An edge of a β-sheet poses a double chemical problem: its backbone amides need hydrogen-bond partners, while the side chains beside them need surfaces of matching shape and polarity. Here a 65-residue minibinder lays its strands along those of a DUF5643 domain-containing protein from Roseburia inulinivorans. All structures and binding outcomes are computed, not measured.

Target: MTGKYVDENTFAGSQYFDLSGKEFPDQFQLEIYIYKVTLIAENVKNQNISIWGQWKFSIPIQVNKEDVTMYEVNEWNEGYSIDEVIVTPIITTIKTTHPDIYRDNFNYDVLVYGDENGTEELTMQGFYDETKGVFKGSTKDIATDLYIYVIDESRMSKKKTDTDFREELEQRAIVRKVIHLQ

Starting binder, the first lead: MIISVKMSGKEPKISFEGKAPEEFIELRKELLELNDDEDISEDDIYETIEAEIIIGGEKYKIINS

Modelled complex:
């Protein structure tokens, strides 16, 4: 799990997991065993300092099944697809298909925006296998609509910070979809 | 350290927030101070946590991306 400092003494972060293949009871204990914490200093001679430990936590979990909305998308082109979008009050998940990454050059990316004309990409955590992608982000970062673009990076000419980058996404994305979350 | 976990359907999210180790707080402060004139952002210094998660007796390894 990666975190950032929110002040000089405190760091915070979050991590998503893809457990879609497993069944859970509505209530259970989640056990967490932390064994290593590392301070990472990028661009400072790559100095990493670790503390090893044995920190154990047991957290009661309450599963909320009532507020899950599924959008079956099935938009495809050139062997790429946006398969479905799963929205919960906390987590938004985007499931995709792509060509076999072991047989082709893998220049695949999925870019997600929370508004029509915004320049800021939503932060997503991606999980890939040979032909499937799963992307997870915070539902609170999405206003009303979700703009999803599946791209081949080799076809893009603009930088993400360019003012016309969103126009290039609309023109060059392999697959695109707007999901209305209201 | 405060650790909270929420699940919606099968979608767990683990959030954490806490006081960093004193050794890390002091080293981070020194690195930022010594590099005032260099192009070093506060975002260039961060922490990672390595852990195992156990759900229903099964282990899940947390790996930094």
């Amino acid at each position: 799990m990666t975190g950032k400092y929110v002040d000089e003494n405190t760091f915070a972060g979050s991590q998503y997991f893809d457990l879609s293949g497993k069944e859970f009871p509505d209530q259970f204990q989640l056990e967490i065993y932390i064994y290593k914490v590392t301070l990472i200093a990028e661009n400072v001679k790559n100095q990493n300092i670790s503390i090893w430990g044995q920190w154990k936590f047991s957290i009661p979990i309450q599963v909320n099944k009532e507020d899950v909305t599924m959008y079956e998308v099935n938009e495809w082109n050139e062997g790429y697809s946006i398969d479905e979008v799963i929205v919960t009050p906390i987590i938004t998940t985007i499931k995709t298909t792509h060509p076999d990454i072991y047989r082709d050059n893998f220049n695949y990316d999925v870019l997600v925006y929370g508004d029509e004309n915004g320049t800021e990409e939503l932060t997503m955590q991606g999980f890939y296998d040979e032909t499937k992608g799963v992307f997870k982000g915070s539902t609170k970062d999405i206003a009303t609509d979700l703009y999803i673009y599946v791209i081949d990076e080799s076809r893009m000419s603009k930088k993400k910070t360019d003012t016309d980058f969103r126009e290039e996404l609309e023109q060059r994305a392999i697959v695109r979809k707007v999901i209305h979350l209201q | 350290m405060i650790i909270s976990v929420k699940m919606s359907g099968k979608e767990p999210k683990i959030s954490f927030e806490g006081k960093a180790p004193e050794e890390f707080i002091e080293l981070r402060k020194e690195l930022l101070e010594l590099n005032d004139d260099e192009d070093i952002s506060e975002d260039d210094i961060y922490e990672t946590i390595e852990a195992e998660i156990i759900i229903g007796g099964e282990k899940y390894k947390i790996i930094n991306s």

Substitutions are always in the binder, and the residues they touch belong to the target.

## Mutant 1

Problem: What is the verdict on S8A/I40V/T48P?

Solution: Predicted to be detrimental. Ala8 and Pro48 add packing, but the shorter loop residue Val40 loses target Val44, and binder Tyr46 loses target Thr2 and Ile40. Proline may fit strand 3 poorly, although its backbone hydrogen bond survives.

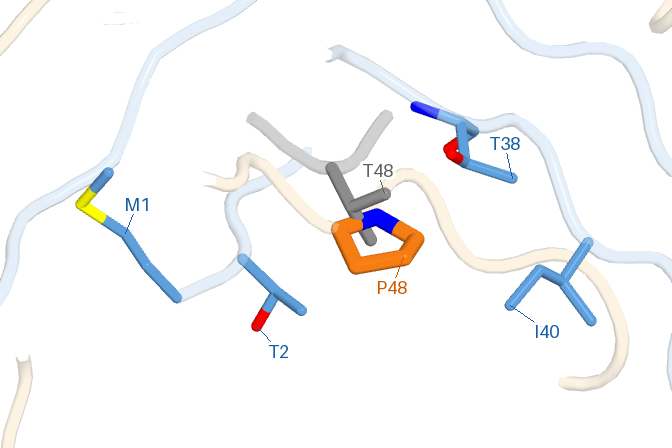
T48P near target Thr38 and Ile40, with the old side chain gray, the new orange and the target blue. Each close-up shows one of several predicted models, with close polar atoms joined by dashes; the text counts only contacts that most of the models share.

## Mutant 2

Problem: Is E50Q/K61F a stronger binder?

Solution: No, it is predicted to bind about as well, so the lead stays. Gln50 on strand 3 gives up a salt bridge to target Lys36 but keeps its backbone bonds and packing, suggesting the charge is dispensable. Phe61 finds no lasting partner.

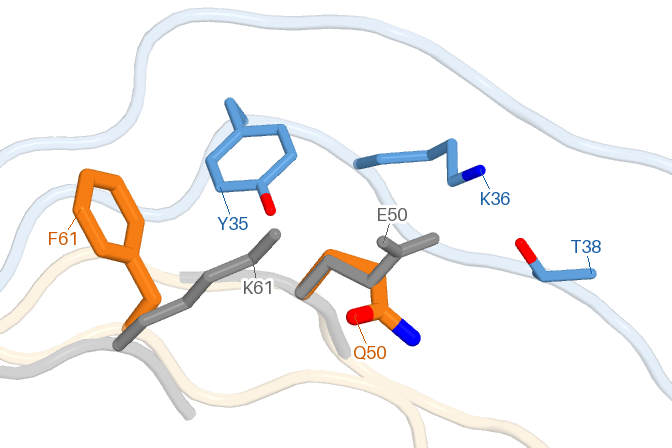
E50Q/K61F with target Tyr35 and Lys36.

## Mutant 3

Problem: Is F16Y/Y46E likely to harm binding?

Solution: Yes, harm is predicted. Tyr16 on strand 2 keeps most of its packing and adds hydrogen bonds to the target backbone. Glu46, however, loses the ring's packing on target Thr2, Ile40 and Glu42, and the hydrogen bond to Glu42, which may be the greater cost.

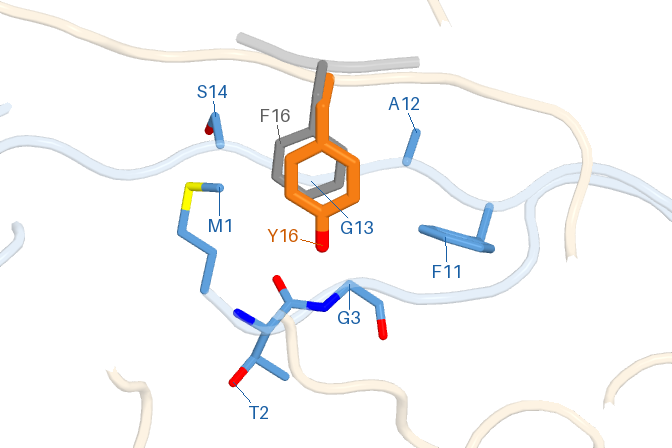
F16Y among target Met1, Thr2, Gly3 and Phe11.

## Mutant 4

Problem: Should K10N/T48K keep, gain or lose binding?

Solution: It is expected to gain, and becomes the current lead. Lys48 keeps the backbone bond to target Thr38 and lays its long chain on Ile40. Loop residue Asn10 gives up packing and a salt bridge to target Glu23, so the contacts do not readily explain the gain.

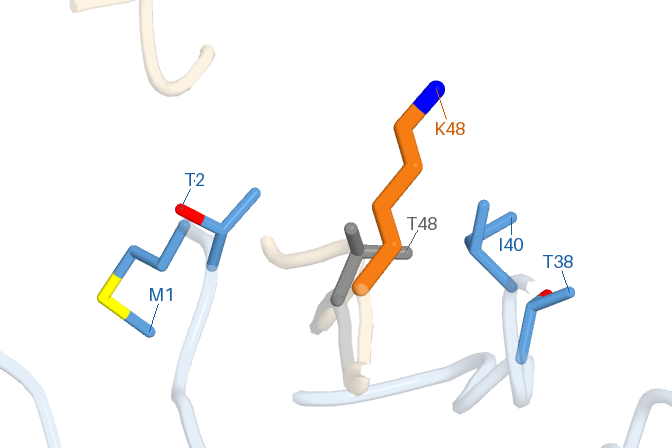
T48K beside target Thr38 and Ile40.

## Mutant 5

Problem: Which binds more tightly, P12G/E17I or the current lead?

Solution: The mutant, by prediction, and it takes over. On strand 2, Gly12 trades proline's packing for a backbone bond to target Phe17, which binder Val5 and Met7 now reach. Removing the ring may make room for them. Ile17 covers target Thr10 and Ala12 as glutamate did, but without a charge.

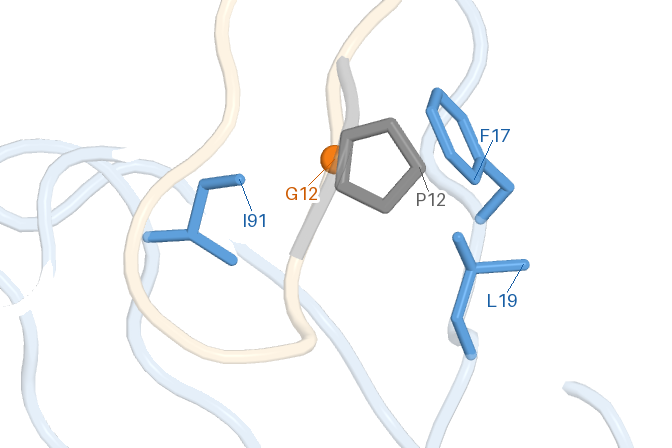
P12G near target Phe17 and Leu19.

## Mutant 6

Problem: What is the verdict on K19P/A20L/E23T?

Solution: Strongly detrimental, in the prediction. Leu20, in the loop after strand 2, reaches target Phe11 but loses alanine's packing on Tyr5 and backbone bond to Asn9. Pro19 and Thr23 hardly meet the target, like their predecessors. Added bulk beside a rigid proline may distort this turn.

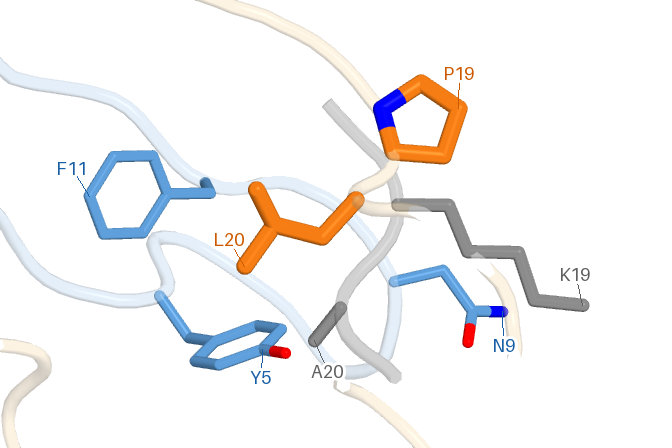
A20L and K19P with target Tyr5, Asn9 and Phe11.

## Mutant 7

Problem: Is S15D/I17D/E47R a stronger binder?

Solution: No, it is predicted to be far weaker. Asp17 loses its packing on target Thr10 and Ala12, and Arg47 on strand 3 loses glutamate's hydrogen bond to target Tyr5. Asp15 remains peripheral, but aspartate generally favors strands poorly, so the pair may also unsettle strand 2.

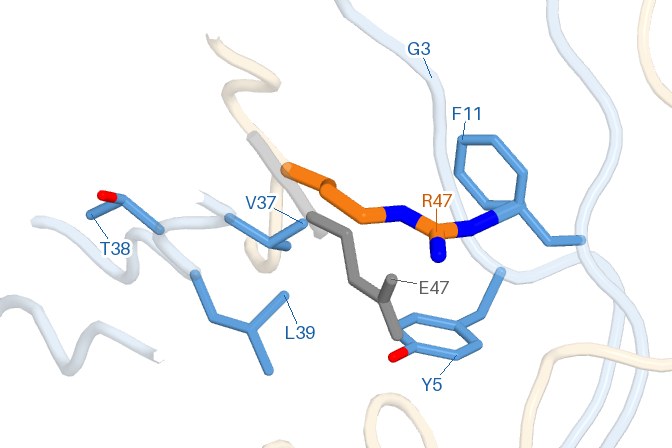
E47R near target Tyr5, Phe11 and Leu39.

## Mutant 8

Problem: Is S8Y/L27K/I55V likely to harm binding?

Solution: No, a benefit is predicted, and this becomes the current lead. Where serine touched only target Thr88, Tyr8 on strand 1 also spreads over Asn64, Pro89 and Ile90, a plausible source of the gain. Lys27 in the helix keeps leucine's packing and hydrogen-bonds to target Gln47, while the smaller Val55 retains only target Phe28.

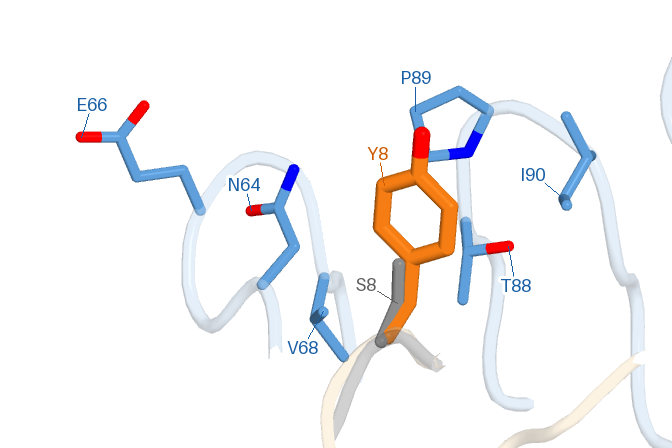
S8Y with target Asn64, Thr88, Pro89 and Ile90.

## Mutant 9

Problem: Should K13L/S65L keep, gain or lose binding?

Solution: It is expected to keep it, leaving the lead unchanged. Leu13 on strand 2 covers much the same surface as lysine, including target Tyr16 and Ile90. Terminal Leu65 leaves target Gln125 for Tyr16, Ile91, Lys136 and Gly137, with no evident net return.

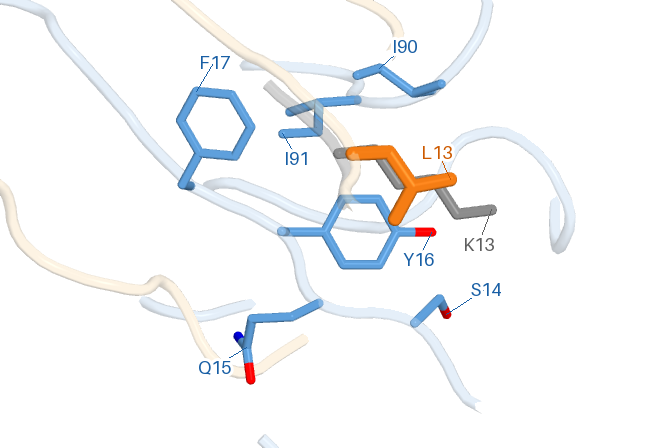
K13L beside target Tyr16 and Ile90.

## Mutant 10

Problem: Which binds more tightly, M7V/F24V/E50Y or the current lead?

Solution: The prediction favors the current lead. Val7 on strand 1 no longer reaches target Phe17, Phe24 or Phe28, and Val24 in the helix loses target Val37, Thr38 and Ile49. Both probably leave hydrophobic space unfilled. Tyr50 loses the salt bridge to target Lys36, which seemed dispensable earlier.

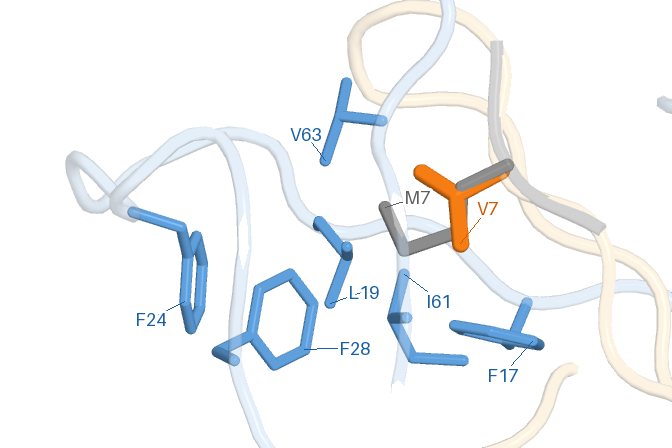
M7V among target Phe17, Phe24, Phe28 and Ile61.

## Mutant 11

Problem: What is the verdict on Y8F/F16L/R28E?

Solution: Predicted to be detrimental. Phe8 preserves tyrosine's contacts, and Glu28 in the helix still rests on target Tyr5. Suspicion falls on Leu16, which packs only on target Phe11, where the flat ring also covered Met1, Gly3 and Ala12 through Ser14.

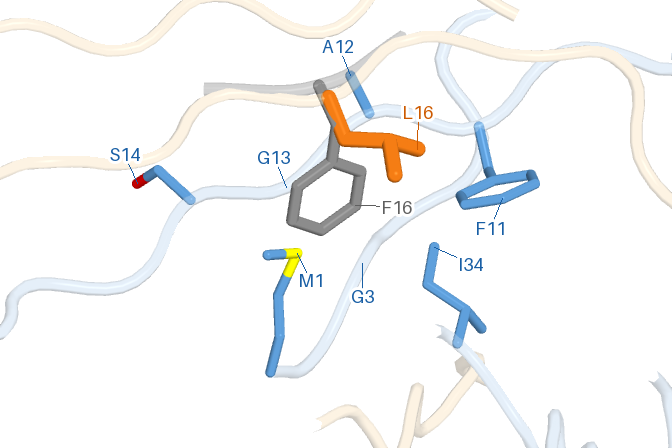
F16L near target Met1, Phe11 and Gly13.

## Mutant 12

Problem: Is E11D/Y60V/S65L a stronger binder?

Solution: Yes, it is predicted to be stronger and becomes the current lead. Asp11 on strand 2 touches less than glutamate but keeps the salt bridge to target Lys136. Loop residue Val60 swaps target Lys22 for hydrophobic Phe17 and Leu19, and neighboring binder Lys61 gains a backbone bond to target Asp18. Leu65 packs on target Tyr16, Gly137 and Ser138; since it brought no gain alongside K13L, its companions may matter more.

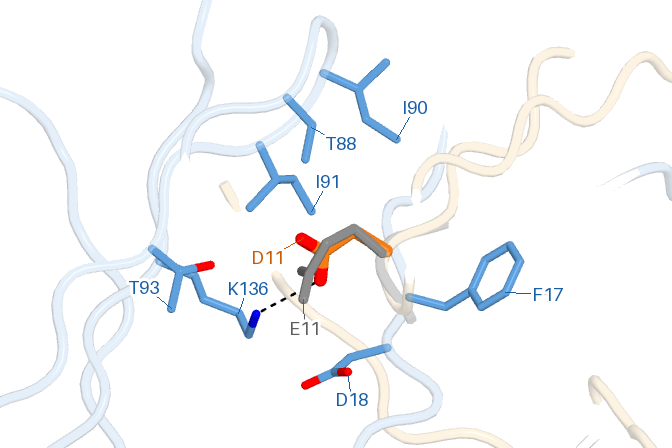
E11D near target Asp18, Ile91 and Lys136.

## Mutant 13

Problem: Is K13V/I17M likely to harm binding?

Solution: No, it is predicted to be neutral and is not carried forward. Val13 loses target Ser14 but keeps Tyr16 and Ile90, and Met17 covers the same target Thr10 and Ala12 as isoleucine. Both positions appear to accept varied aliphatic side chains.

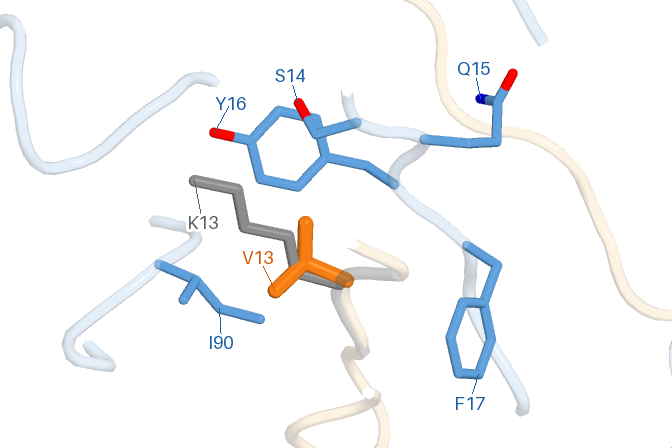
K13V beside target Tyr16 and Ile90.

## Mutant 14

Problem: Should D11T/G12Y/K19Q keep, gain or lose binding?

Solution: It is expected to lose binding. Tyr12 packs on target Phe17 and Leu19, but binder Val5 and Met7 both lose Phe17, so the ring may crowd them out, much as proline seemed to. Thr11 reduces the salt bridge with target Lys136 to a hydrogen bond, while Gln19 stays peripheral.

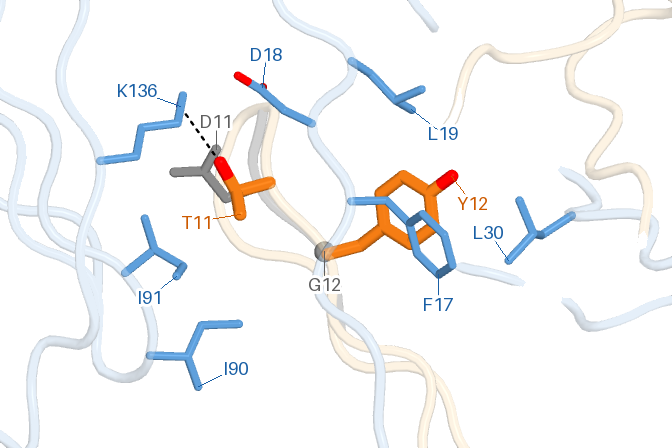
G12Y and D11T with target Phe17, Leu19 and Lys136.

## Mutant 15

Problem: Which binds more tightly, I3N/G9A/K61Y or the current lead?

Solution: The current lead, by prediction. Polar Asn3 on strand 1 abandons target Ile32, Phe57 and Ile59, a hydrophobic patch suited to isoleucine. Tyr61 packs on target Phe17 but loses the backbone bond to Asp18. Ala9 adds a contact with target Val68, apparently too little to compensate.

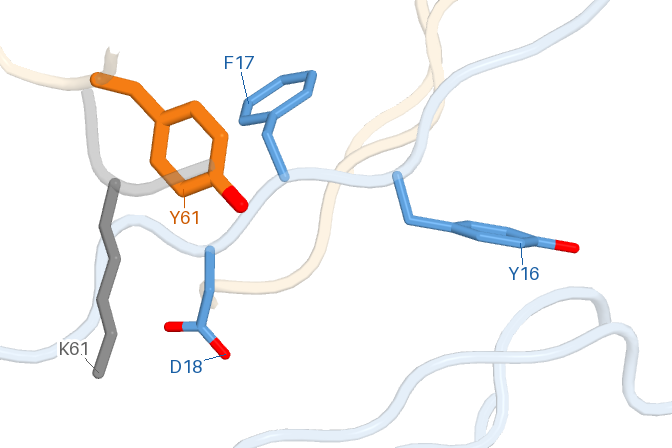
K61Y near target Phe17 and Asp18, with the old binder laid onto the new pose.

## Mutant 16

Problem: What is the verdict on E23Q/K27E?

Solution: Predicted to be neutral, so the lead stands. In the helix, Gln23 still touches target Ile49, and Glu27 keeps target Leu39 and Ile49 while losing Gln47. Packing seems to matter more here than charge or that hydrogen bond.

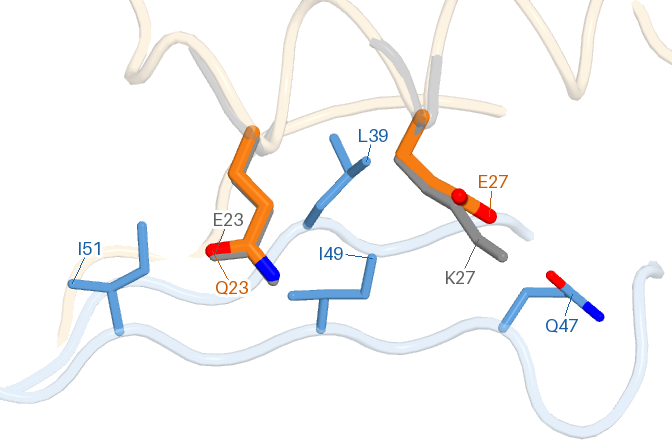
K27E and E23Q with target Leu39, Gln47 and Ile49.

## Mutant 17

Problem: Is I53K/I54L/I63N a stronger binder?

Solution: No, it is predicted to be weaker. On strand 3, charged Lys53 only grazes target Leu30, where isoleucine packed, while Leu54 keeps its backbone bond. Asn63 in the tail loses packing on target Tyr16, Phe17, Asp18, Phe127 and Lys136, and its backbone bonding shifts to Asp18. Lost hydrophobic contact is the likely cost.

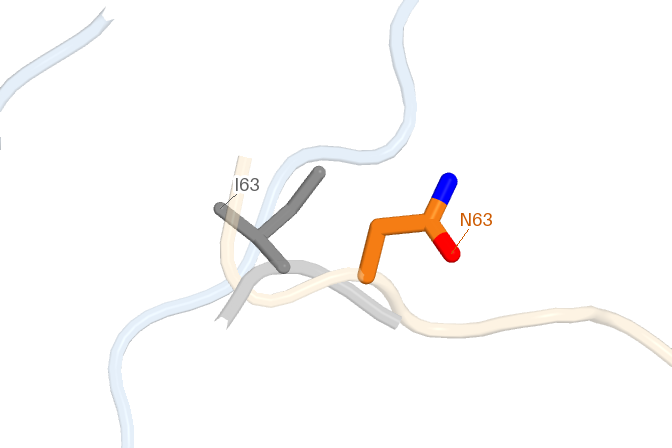
I63N, with the old binder laid onto the new pose and no target residue close enough to draw.

## What this target wants

The best design is mutant 12, which accumulates K10N/T48K, P12G/E17I, S8Y/L27K/I55V and E11D/Y60V/S65L. Its predicted binding is far better than the starting design's.

Final binder: MIISVKMYGNDGKISFIGKAPEEFIEKRKELLELNDDEDISEDDIYEKIEAEIIVGGEKVKIINL

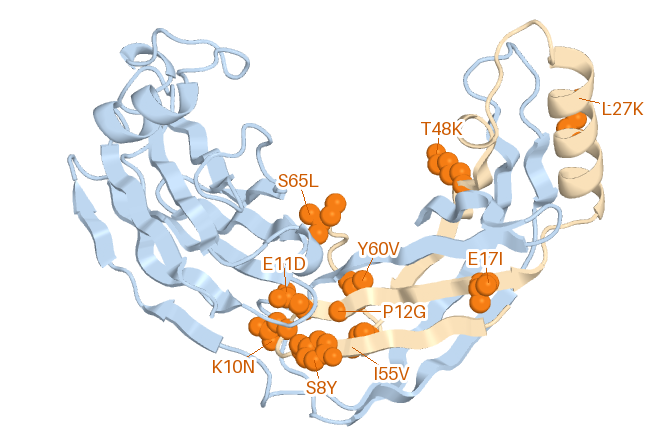
The final complex, with the target pale blue, the binder pale orange and side chains changed from the start as orange spheres.

Because substitutions came in groups, single-position lessons are inferences. The predictions favor intact backbone pairing along binder strands 2 and 3, backed by hydrophobic Ile3, Met7, Ile53, Val60 and Ile63. They favor aromatic rings at binder positions 8, 16, 24 and 46, and small residues at 12 and 20, with Gly12 leaving room around target Phe17. Binder Asp11 suits target Lys136, and binder Glu47 suits target Tyr5. Binder positions 13, 23, 27 and 50 appear more tolerant.

The predictions argue against shrinking the large hydrophobic side chains at 7, 16 and 24, making the isoleucines polar, crowding positions 12 and 20, or putting proline at 19 or 48 and aspartate at 15 or 17.